Researcher: The target is a bacterial HD-GYP domain-containing protein, with this sequence: MILKRPQKPKRVSLKGAVQINRNSYFVYADEGGKMFLKNGNDERLQKAVVKNMIALNPAISGLLKKYKIKPSIDTKTLKELTGGHMNETCNVAMGVYSSLSEAMRMEVDKGKIKEASMLHDLGKVLIPSKILNKPAKLNVKEREIMNIHSTLGYELLKTQNISAETLELIKYHHQNLKHTGYPELEESIYPSDIGVQIISISDKYSALRETRVYRRKLSRVEALLILYREVREGKIHPEVYNALVSYVTKTGI

The starting minibinder is: MSEKAARRIVRLWAKELMEDEGLTEEQALKKVLESVKGSKSPVNMKLRRVGKEVLKEVEERLAQ

In silico complex, binder last:
């Protein structure tokens, strides 16, 4: 269980976590979406937790084998994700949600949006650091590897007490209204288009606003105009885009 | 792009120019209009039209 308060954390364990008596290692999140790793300085135990999780999830091991990725969790990436980006995306996503019409808000569950946005990029901990942190554009093969992070996140979290709706939002947060994103939709799973749109646009906006080694931080206007291109292409819902504009201009984020 | 969204973007753009370059609101709006001048894209044509409306409102306030 990831949604616990940090001051008196209840033990939350990932299925397959290594447990050493009362010194079990686990990941949890508080109500603000900030993630914590108990005993996070013990890298040996981190590696054992990862190995066990992979051994217990054939879909993860299958994907890693298919793409020739050595199984490991990058603890630096985990700290960076939990320390910044996913929190910022969550804040934007909740602002977009609040700025939607009542009719559109009724199409999604606020709690599920919050939960999914806090966790959407967790799968990046399994992406090789050389690809994740490359200071240039990814080639086709590297892009294919990067694109599995949403499925990996889904699989990492599938064993936790997290609703199917939240897991679908995490898996598909890189889809668009034309369904040309990734991963391909499965015939029996239809995530909420509006829910996916809220998380997707918020993730993109947050990323555009971040300073990168190879790119200066974009202004709010620059980010909004770049995203509008996808509205014109039919990939982003116009009302979700308008809600983002309203939130950004109101708050200055 | 709705009219409300376009208006919000113009105002935000002017605010950014005021903060980054020390321009007055009127100067910033004129610079926004110059940035979209001559563009044939439907987005930029809308931003130019809306920007002219916002600039006129500011000029009317300053004349009071």
């Amino acid at each position: 269980m990831i949604l616990k308060r940090p001051q008196k954390p209840k033990r939350v364990s990932l299925k397959g976590a290594v447990q050493i008596n009362r010194n079990s290692y686990f990941v949890y999140a508080d109500e603000g979406g900030k993630m914590f790793l108990k005993n996070g300085n013990d890298e040996r135990l981190q590696k054992a937790v990862v190995k066990n999780m992979i051994a217990l999830n054939p879909a993860i091991s299958g994907l890693l084998k298919k793409y020739k990725i050595k199984p490991s969790i990058d603890t630096k990436t985990l700290k960076e994700l939990t320390g910044g980006h996913m929190n910022e995306t969550c804040n934007v996503a909740m602002g977009v949600y609040s700025s939607l019409s009542e009719a559109m808000r009724m199409e999604v569950d606020k709690g599920k949006i919050k939960e999914a946005s806090m966790l959407h990029d967790l799968g990046k901990v399994l992406i090789p650091s050389k690809i994740l942190n490359k200071p240039a554009k990814l080639n086709v093969k590297e892009r294919e590897i990067m694109n599995i992070h949403s499925t990996l996140g889904y699989e990492l979290l599938k064993t936790q007490n997290i609703s199917a709706e939240t897991l679908e939002l995490i898996k598909y947060h890189h889809q668009n209204l034309k369904h040309t994103g990734y991963p391909e939709l499965e015939e029996s799973i239809y995530p909420s288009d509006i829910g996916v749109q809220i998380i997707s646009i918020s993730d993109k906006y947050s990323a555009l606003r971040e300073t990168r080694v190879y790119r200066r931080k974009l202004s709010r206007v620059e980010a909004l105009l770049i995203l509008y291109r996808e509205v014109r292409e039919g990939k982003i819902h116009p009302e979700v885009y308008n809600a983002l504009v309203s939130y950004v201009t109101k708050t200055g984020i | 792009m709705s009219e409300k969204a376009a208006r919000r973007i113009v105002r935000l753009w002017a605010k950014e120019l005021m903060e980054d370059e020390g321009l007055t609101e009127e100067q910033a709006l004129k610079k926004v209009l110059e940035s979209v001048k001559g563009s044939k894209s439907p987005v930029n044509m809308k931003l130019r039209r809306v920007g002219k409306e916002v600039l006129k409102e500011v000029e009317e306030r300053l004349a009071q």

Modeller: Every structure and every effect on binding here is a computational prediction, not a measurement.

Researcher: The first step pairs Met1→Ile with Arg8→Tyr in the binder. Met1, in a loop, lies against the target's Tyr228 and hydrogen-bonds to it through the binder's backbone. Arg8, in helix 1, rests on target residues Val245, Ser246 and Thr249. What happens?

Modeller: Predicted binding is greatly reduced, so the starting design remains the current lead. Both new residues keep the old contacts. Elsewhere, binder Ile9 loses target Val245, while binder Glu16 gains packing against target Arg220. These shifts don't clearly explain so large a loss, and neither mutation can be blamed alone.

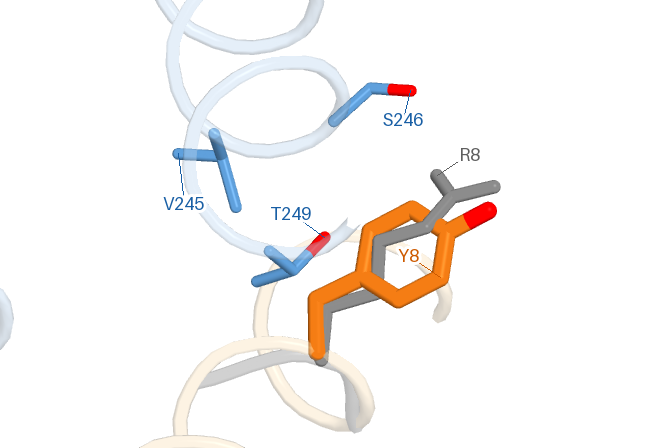
Arg8→Tyr beside target Val245, Ser246 and Thr249, with the old side chain gray, the new one orange and target residues blue. Only one of the repeated predictions is pictured each time, with dashes for its possible hydrogen bonds; a bond that most other predictions lack is treated as absent in the text.

Researcher: What about Met1→Tyr alone, at that same contact with target Tyr228?

Modeller: It is predicted to be highly damaging and is dropped. Tyr1 touches target Tyr228 and Tyr241, but the backbone hydrogen bond disappears. Binder Glu16 gains packing on target Arg220, yet loses its hydrogen bonds to the backbone of Arg220 and Val221 and its packing on Val221. The bulky ring may shift how the whole binder sits.

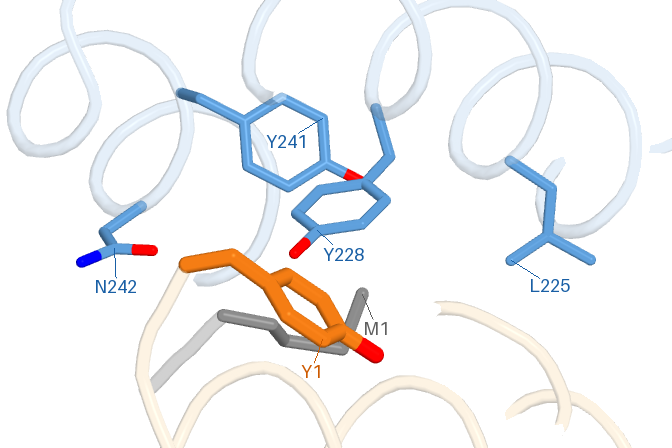
Met1→Tyr with target Leu225, Tyr228, Tyr241 and Asn242.

Researcher: The binder's next loop residue, Ser2, only grazes target Asn242. How does Ser2→Pro fare?

Modeller: Predicted binding is essentially unchanged, and the current lead stays. Proline makes the same marginal contact, which suggests the interface depends little on this side chain.

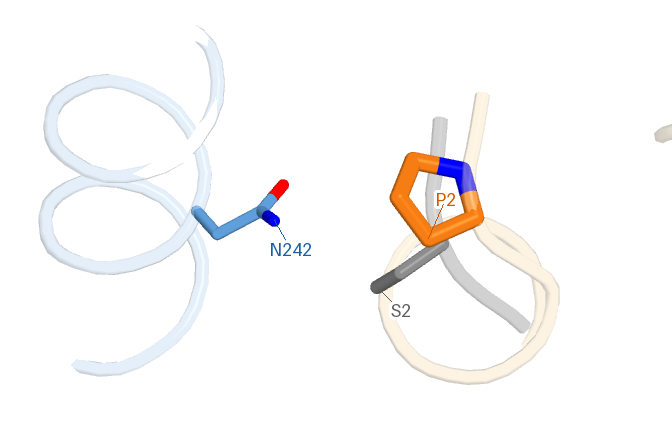
Ser2→Pro near target Asn242.

Researcher: And Lys15→Leu, in the binder's helix 1, where lysine has no consistent contact with the target?

Modeller: That is predicted to be neutral and isn't kept. Leucine finds no partner either, so its hydrophobic surface probably goes unused.

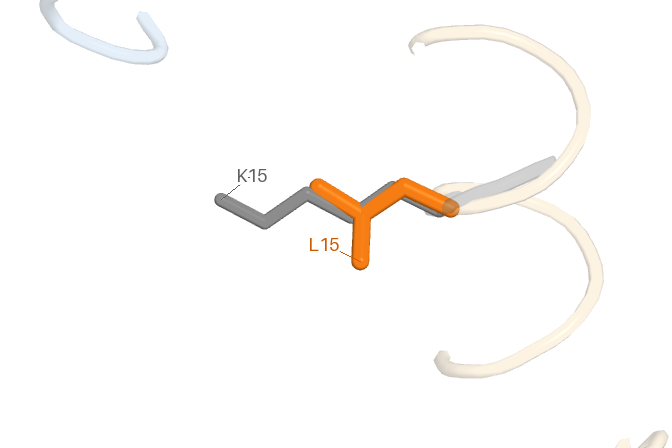
Lys15→Leu, with no target residue close enough to show.

Researcher: Arg8→Ala shortens the binder side chain lying across target Val245, Ser246 and Thr249. What is the effect?

Modeller: It outperforms the starting design in silico and becomes the current lead. Ala8 touches only Thr249, so added contact isn't the explanation. A long, charged arginine may be a poor match for this uncharged patch, where it would give up water and flexibility without gaining a salt bridge.

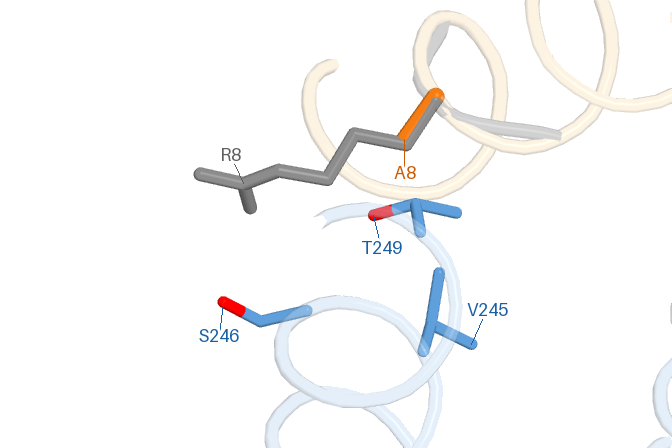
Arg8→Ala opposite target Val245, Ser246 and Thr249.

Researcher: Binder Glu16, in helix 1, hydrogen-bonds to the backbone of target Arg220 and Val221, forms a salt bridge with Arg220 and leans on Val221. What does Glu16→Thr do?

Modeller: It is predicted to weaken binding sharply, so glutamate stays. Thr16 makes just a hydrogen bond to Arg220. Being short and uncharged, it probably cannot replace a carboxylate that both reaches the backbone and pairs with a positive charge.

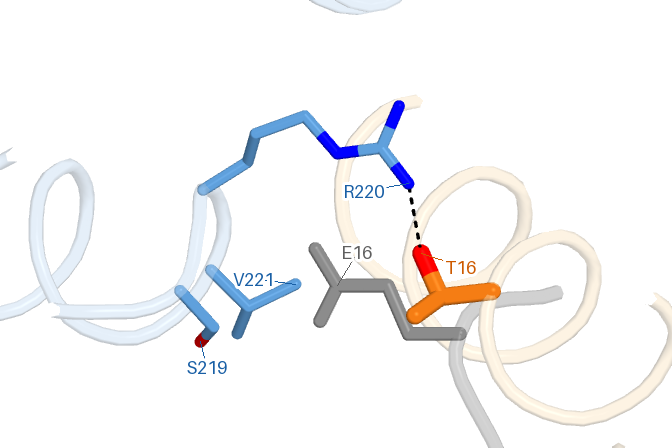
Glu16→Thr with target Ser219, Arg220 and Val221.

Researcher: The next step combines Ala8→Leu and Val43→Leu in the binder. Ala8 touches target Thr249, and Val43, in helix 3, sits against target Tyr228. How does the pair do?

Modeller: Predicted binding is improved, and both leucines enter the current lead. Leu8 spans Val245, Ser246 and Thr249, while Leu43 keeps the contact with Tyr228. Leu8 plausibly covers the patch without arginine's charge, and Leu43 may fit the ring more snugly, but their contributions can't be separated.

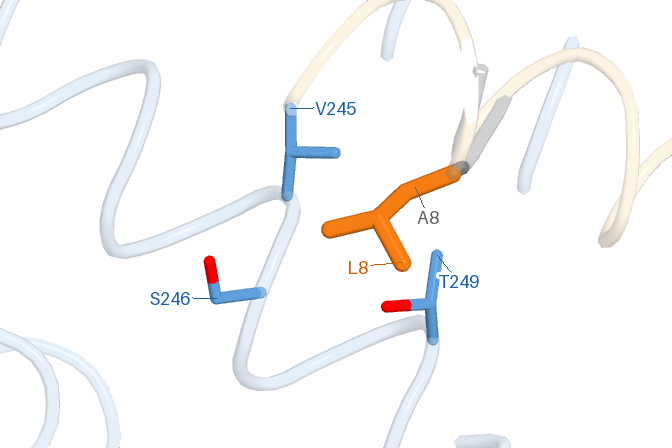
Ala8→Leu beside target Val245, Ser246 and Thr249.

Researcher: What about Ser2→Phe with Leu43→Gln? Binder Ser2 skims target Asn242, and binder Leu43 rests on target Tyr228.

Modeller: The pair underperforms the current lead in silico and is discarded. Phe2 only brushes target Pro238 and Asn242, and Gln43 still meets Tyr228. Other contacts vanish: binder Met1 with target Tyr241, binder Leu8 with target Thr249, and binder Glu16's hydrogen bond to target Ser219. That suggests a shift across the interface, which either mutation could cause.

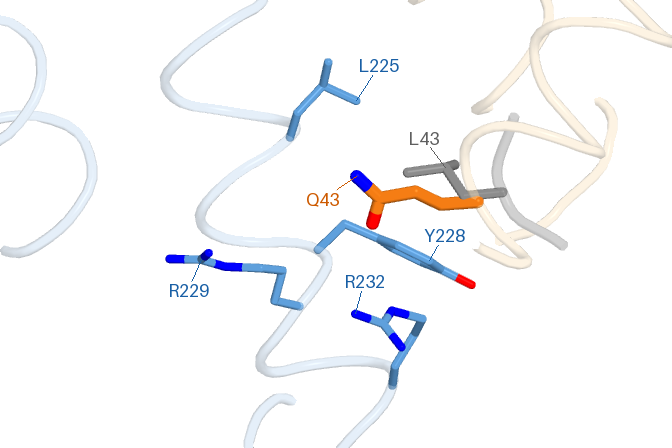
Leu43→Gln with target Leu225, Tyr228, Arg229 and Arg232.

Researcher: And Leu43→Glu by itself, at the binder position facing target Tyr228?

Modeller: It is predicted to be tolerated, with no clear gain, so leucine stays. Glu43 lies against target Tyr228 and Arg232 and forms a salt bridge with the arginine, while binder Met1 loses target Tyr241. The charge pair may merely offset the cost of drawing glutamate partly out of water.

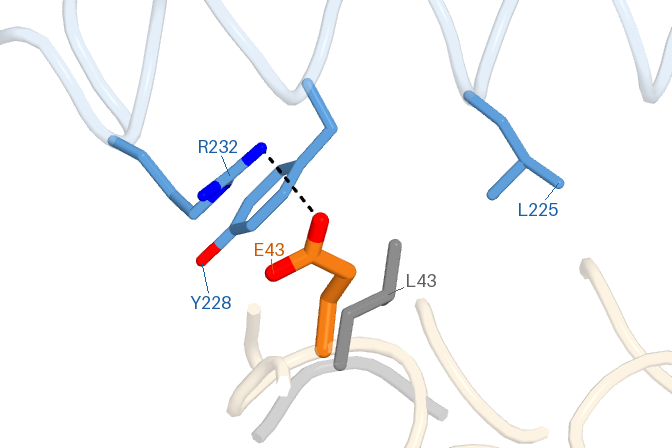
Leu43→Glu near target Leu225, Tyr228 and Arg232.

Researcher: In the current lead, binder Glu16 hydrogen-bonds to target Ser219 as well as making its contacts with Arg220 and Val221. What comes of Glu16→Asp?

Modeller: Predicted binding is reduced, and the mutation is dropped. Asp16 retains the salt bridge with Arg220 but loses the hydrogen bonds and the packing on Val221. Aspartate has the same charge and is one carbon shorter, so reach appears to matter here.

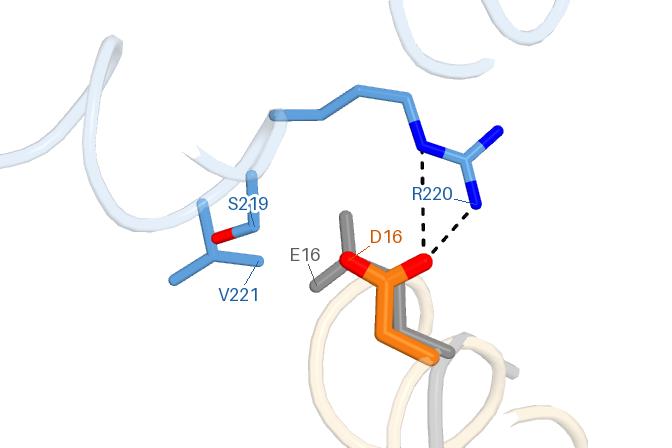
Glu16→Asp beside target Ser219, Arg220 and Val221.

Researcher: Glu26→Lys reverses a charge in the binder's helix 2, at a position with no lasting target contact. What follows?

Modeller: The variant performs about as well as the current lead in silico and isn't adopted. Lys26 doesn't engage the target either, so the charge is probably too remote to matter.

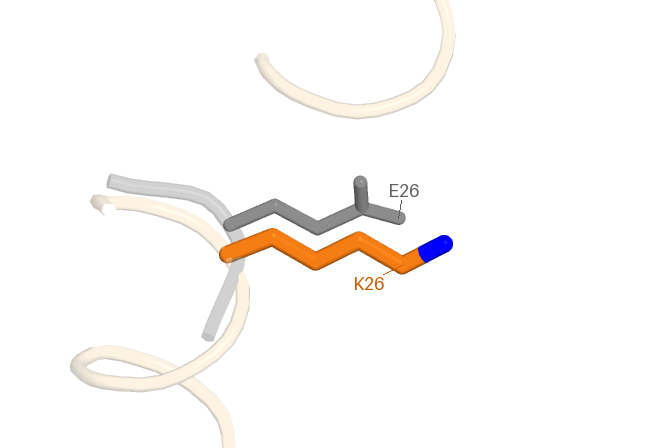
Glu26→Lys, with no target residue near enough to draw.

Researcher: How about Glu16→Val, replacing the binder glutamate that engages target Ser219, Arg220 and Val221?

Modeller: It is predicted to be severely deleterious, and the current lead stands. The variant can't be placed reliably on the target, so its contacts are unknown. Valine's side chain can form neither hydrogen bonds nor a salt bridge, which probably removes an anchor.

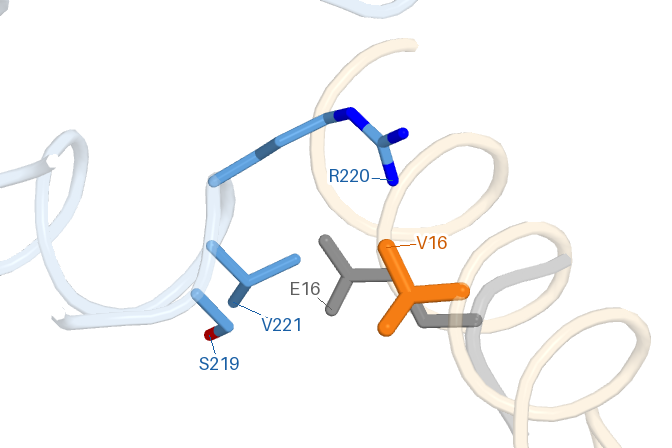
Glu16→Val with target Ser219, Arg220 and Val221.

Researcher: Binder Leu47, in helix 3, only just reaches target Leu225. What does Leu47→Phe do?

Modeller: It is predicted to strengthen binding and joins the current lead. Phe47 now sits against Leu225. The larger ring likely closes a gap and buries more hydrophobic surface.

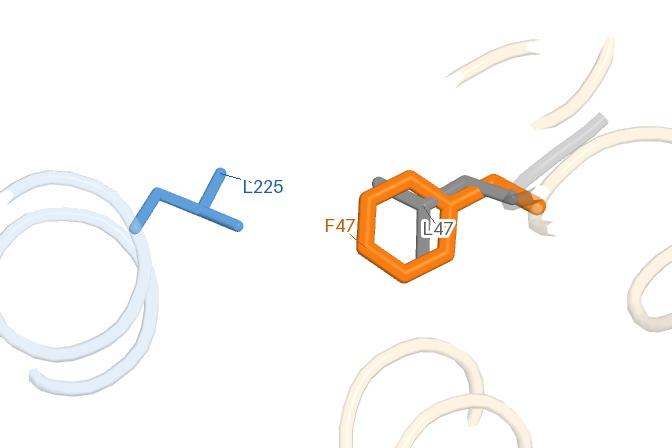
Leu47→Phe next to target Leu225.

Researcher: Next come Met1→Trp and Trp13→Ile together. Binder Met1 has its backbone hydrogen bond to target Tyr228 and touches both Tyr228 and Tyr241. Binder Trp13, in helix 1, rests on target Val221. What is the result?

Modeller: The variant underperforms by a wide margin in silico, and neither mutation is kept. No dependable bound arrangement emerges. Tryptophan might crowd the tyrosines, or isoleucine might leave Val221 uncovered, but this step can't distinguish the two.

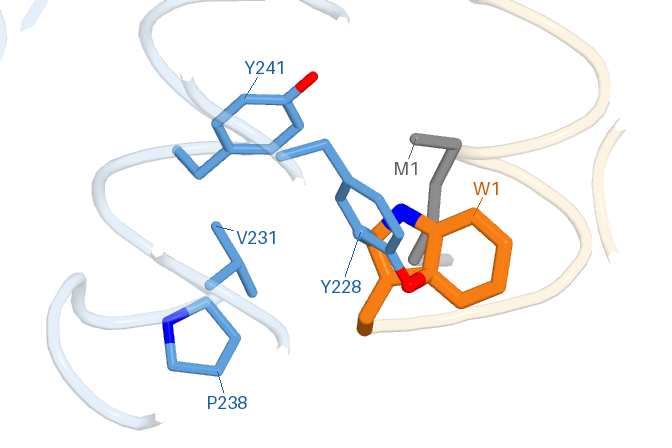
Met1→Trp with target Tyr228, Val231, Pro238 and Tyr241.

Researcher: What of Arg11→Lys, in the binder's helix 1, where arginine has no regular partner on the target?

Modeller: Predicted binding is about the same, so arginine stays. Lys11 keeps the charge and likewise lacks a partner. Binder Leu8 loses its contact with target Ser246, apparently at little cost.

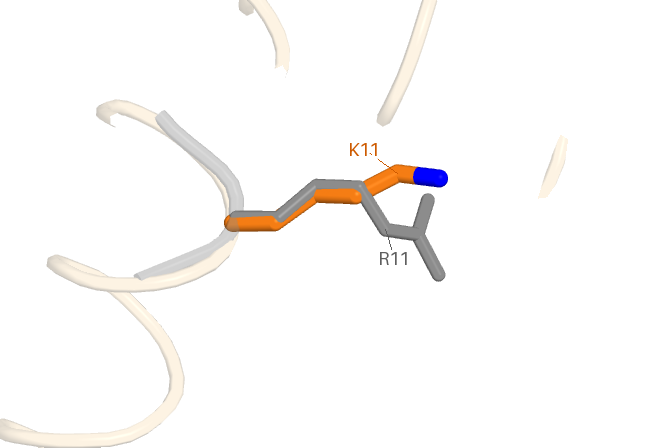
Arg11→Lys, with no target residue close enough to appear.

Researcher: And Leu8→Gln with Glu16→Ile? Binder Leu8 covers target Val245, Ser246 and Thr249, while binder Glu16 holds target Ser219, Arg220 and Val221.

Modeller: Together they are predicted to be very damaging and are rejected. The binder's position on the target becomes too uncertain to assign contacts. Losing the glutamate could be enough, judging by its other replacements, but the effect of Gln8 isn't isolated.

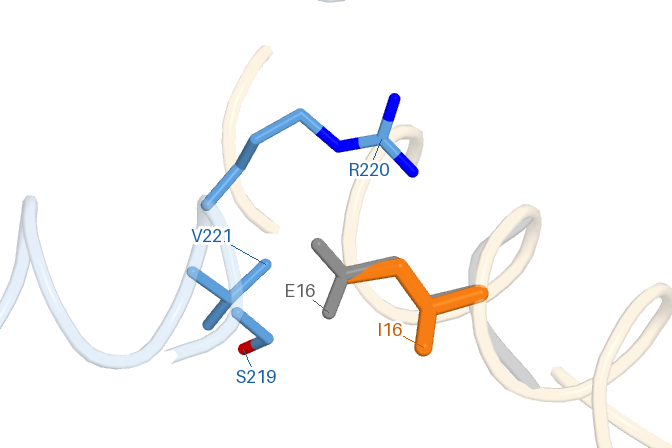
Glu16→Ile with target Ser219, Arg220 and Val221, the variant overlaid on the earlier design's pose.

Researcher: Which design comes out best overall?

Modeller: The current lead, which carries Arg8→Leu by way of alanine, Val43→Leu and Leu47→Phe. It far outperforms the starting design in silico, and its interface is predicted with confidence. Its sequence is: MSEKAARLIVRLWAKELMEDEGLTEEQALKKVLESVKGSKSPLNMKFRRVGKEVLKEVEERLAQ

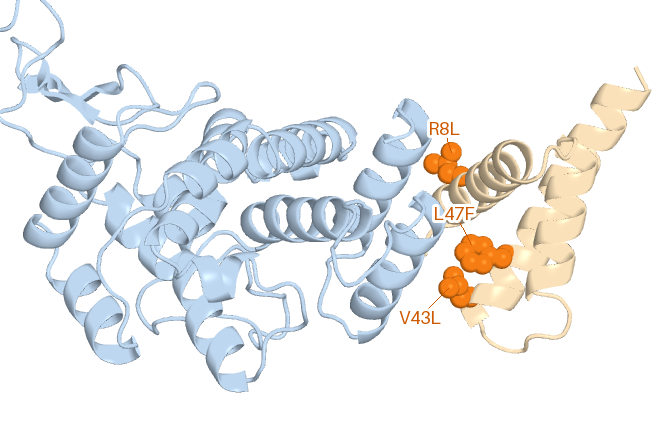
The whole final complex, with the target pale blue, the binder pale orange and side chains that differ from the start as orange spheres.

Researcher: So what does this target want from a binder?

Modeller: The predictions favor a polar anchor beside a mostly hydrophobic face. The anchor is binder Glu16, whose length and charge let it hydrogen-bond to target Ser219 and the backbone of Arg220 and Val221 while pairing with Arg220's side chain. Binder Glu19 also forms a salt bridge with that arginine, though no step tests it.

Along helix 1, they favor a nonpolar residue over arginine at binder position 8, with leucine covering target Val245, Ser246 and Thr249 in the best design. Binder Ala5 and Ile9 meet target Val245, binder Leu12 touches target Arg220, Val221 and Thr249, and binder Trp13 rests on target Val221, though none of these is varied alone. In helix 3, phenylalanine is favored at binder position 47, against target Leu225. Position 43, facing target Tyr228, does equally well with leucine or with a glutamate that reaches target Arg232. Methionine remains the choice at binder position 1, against target Tyr228 and Tyr241.

The predictions argue against shortening binder Glu16 or removing its charge, and against tyrosine, and possibly other bulky rings, at position 1. The mutations at binder positions 11, 15 and 26, which lack stable target contacts, bring no predicted gain.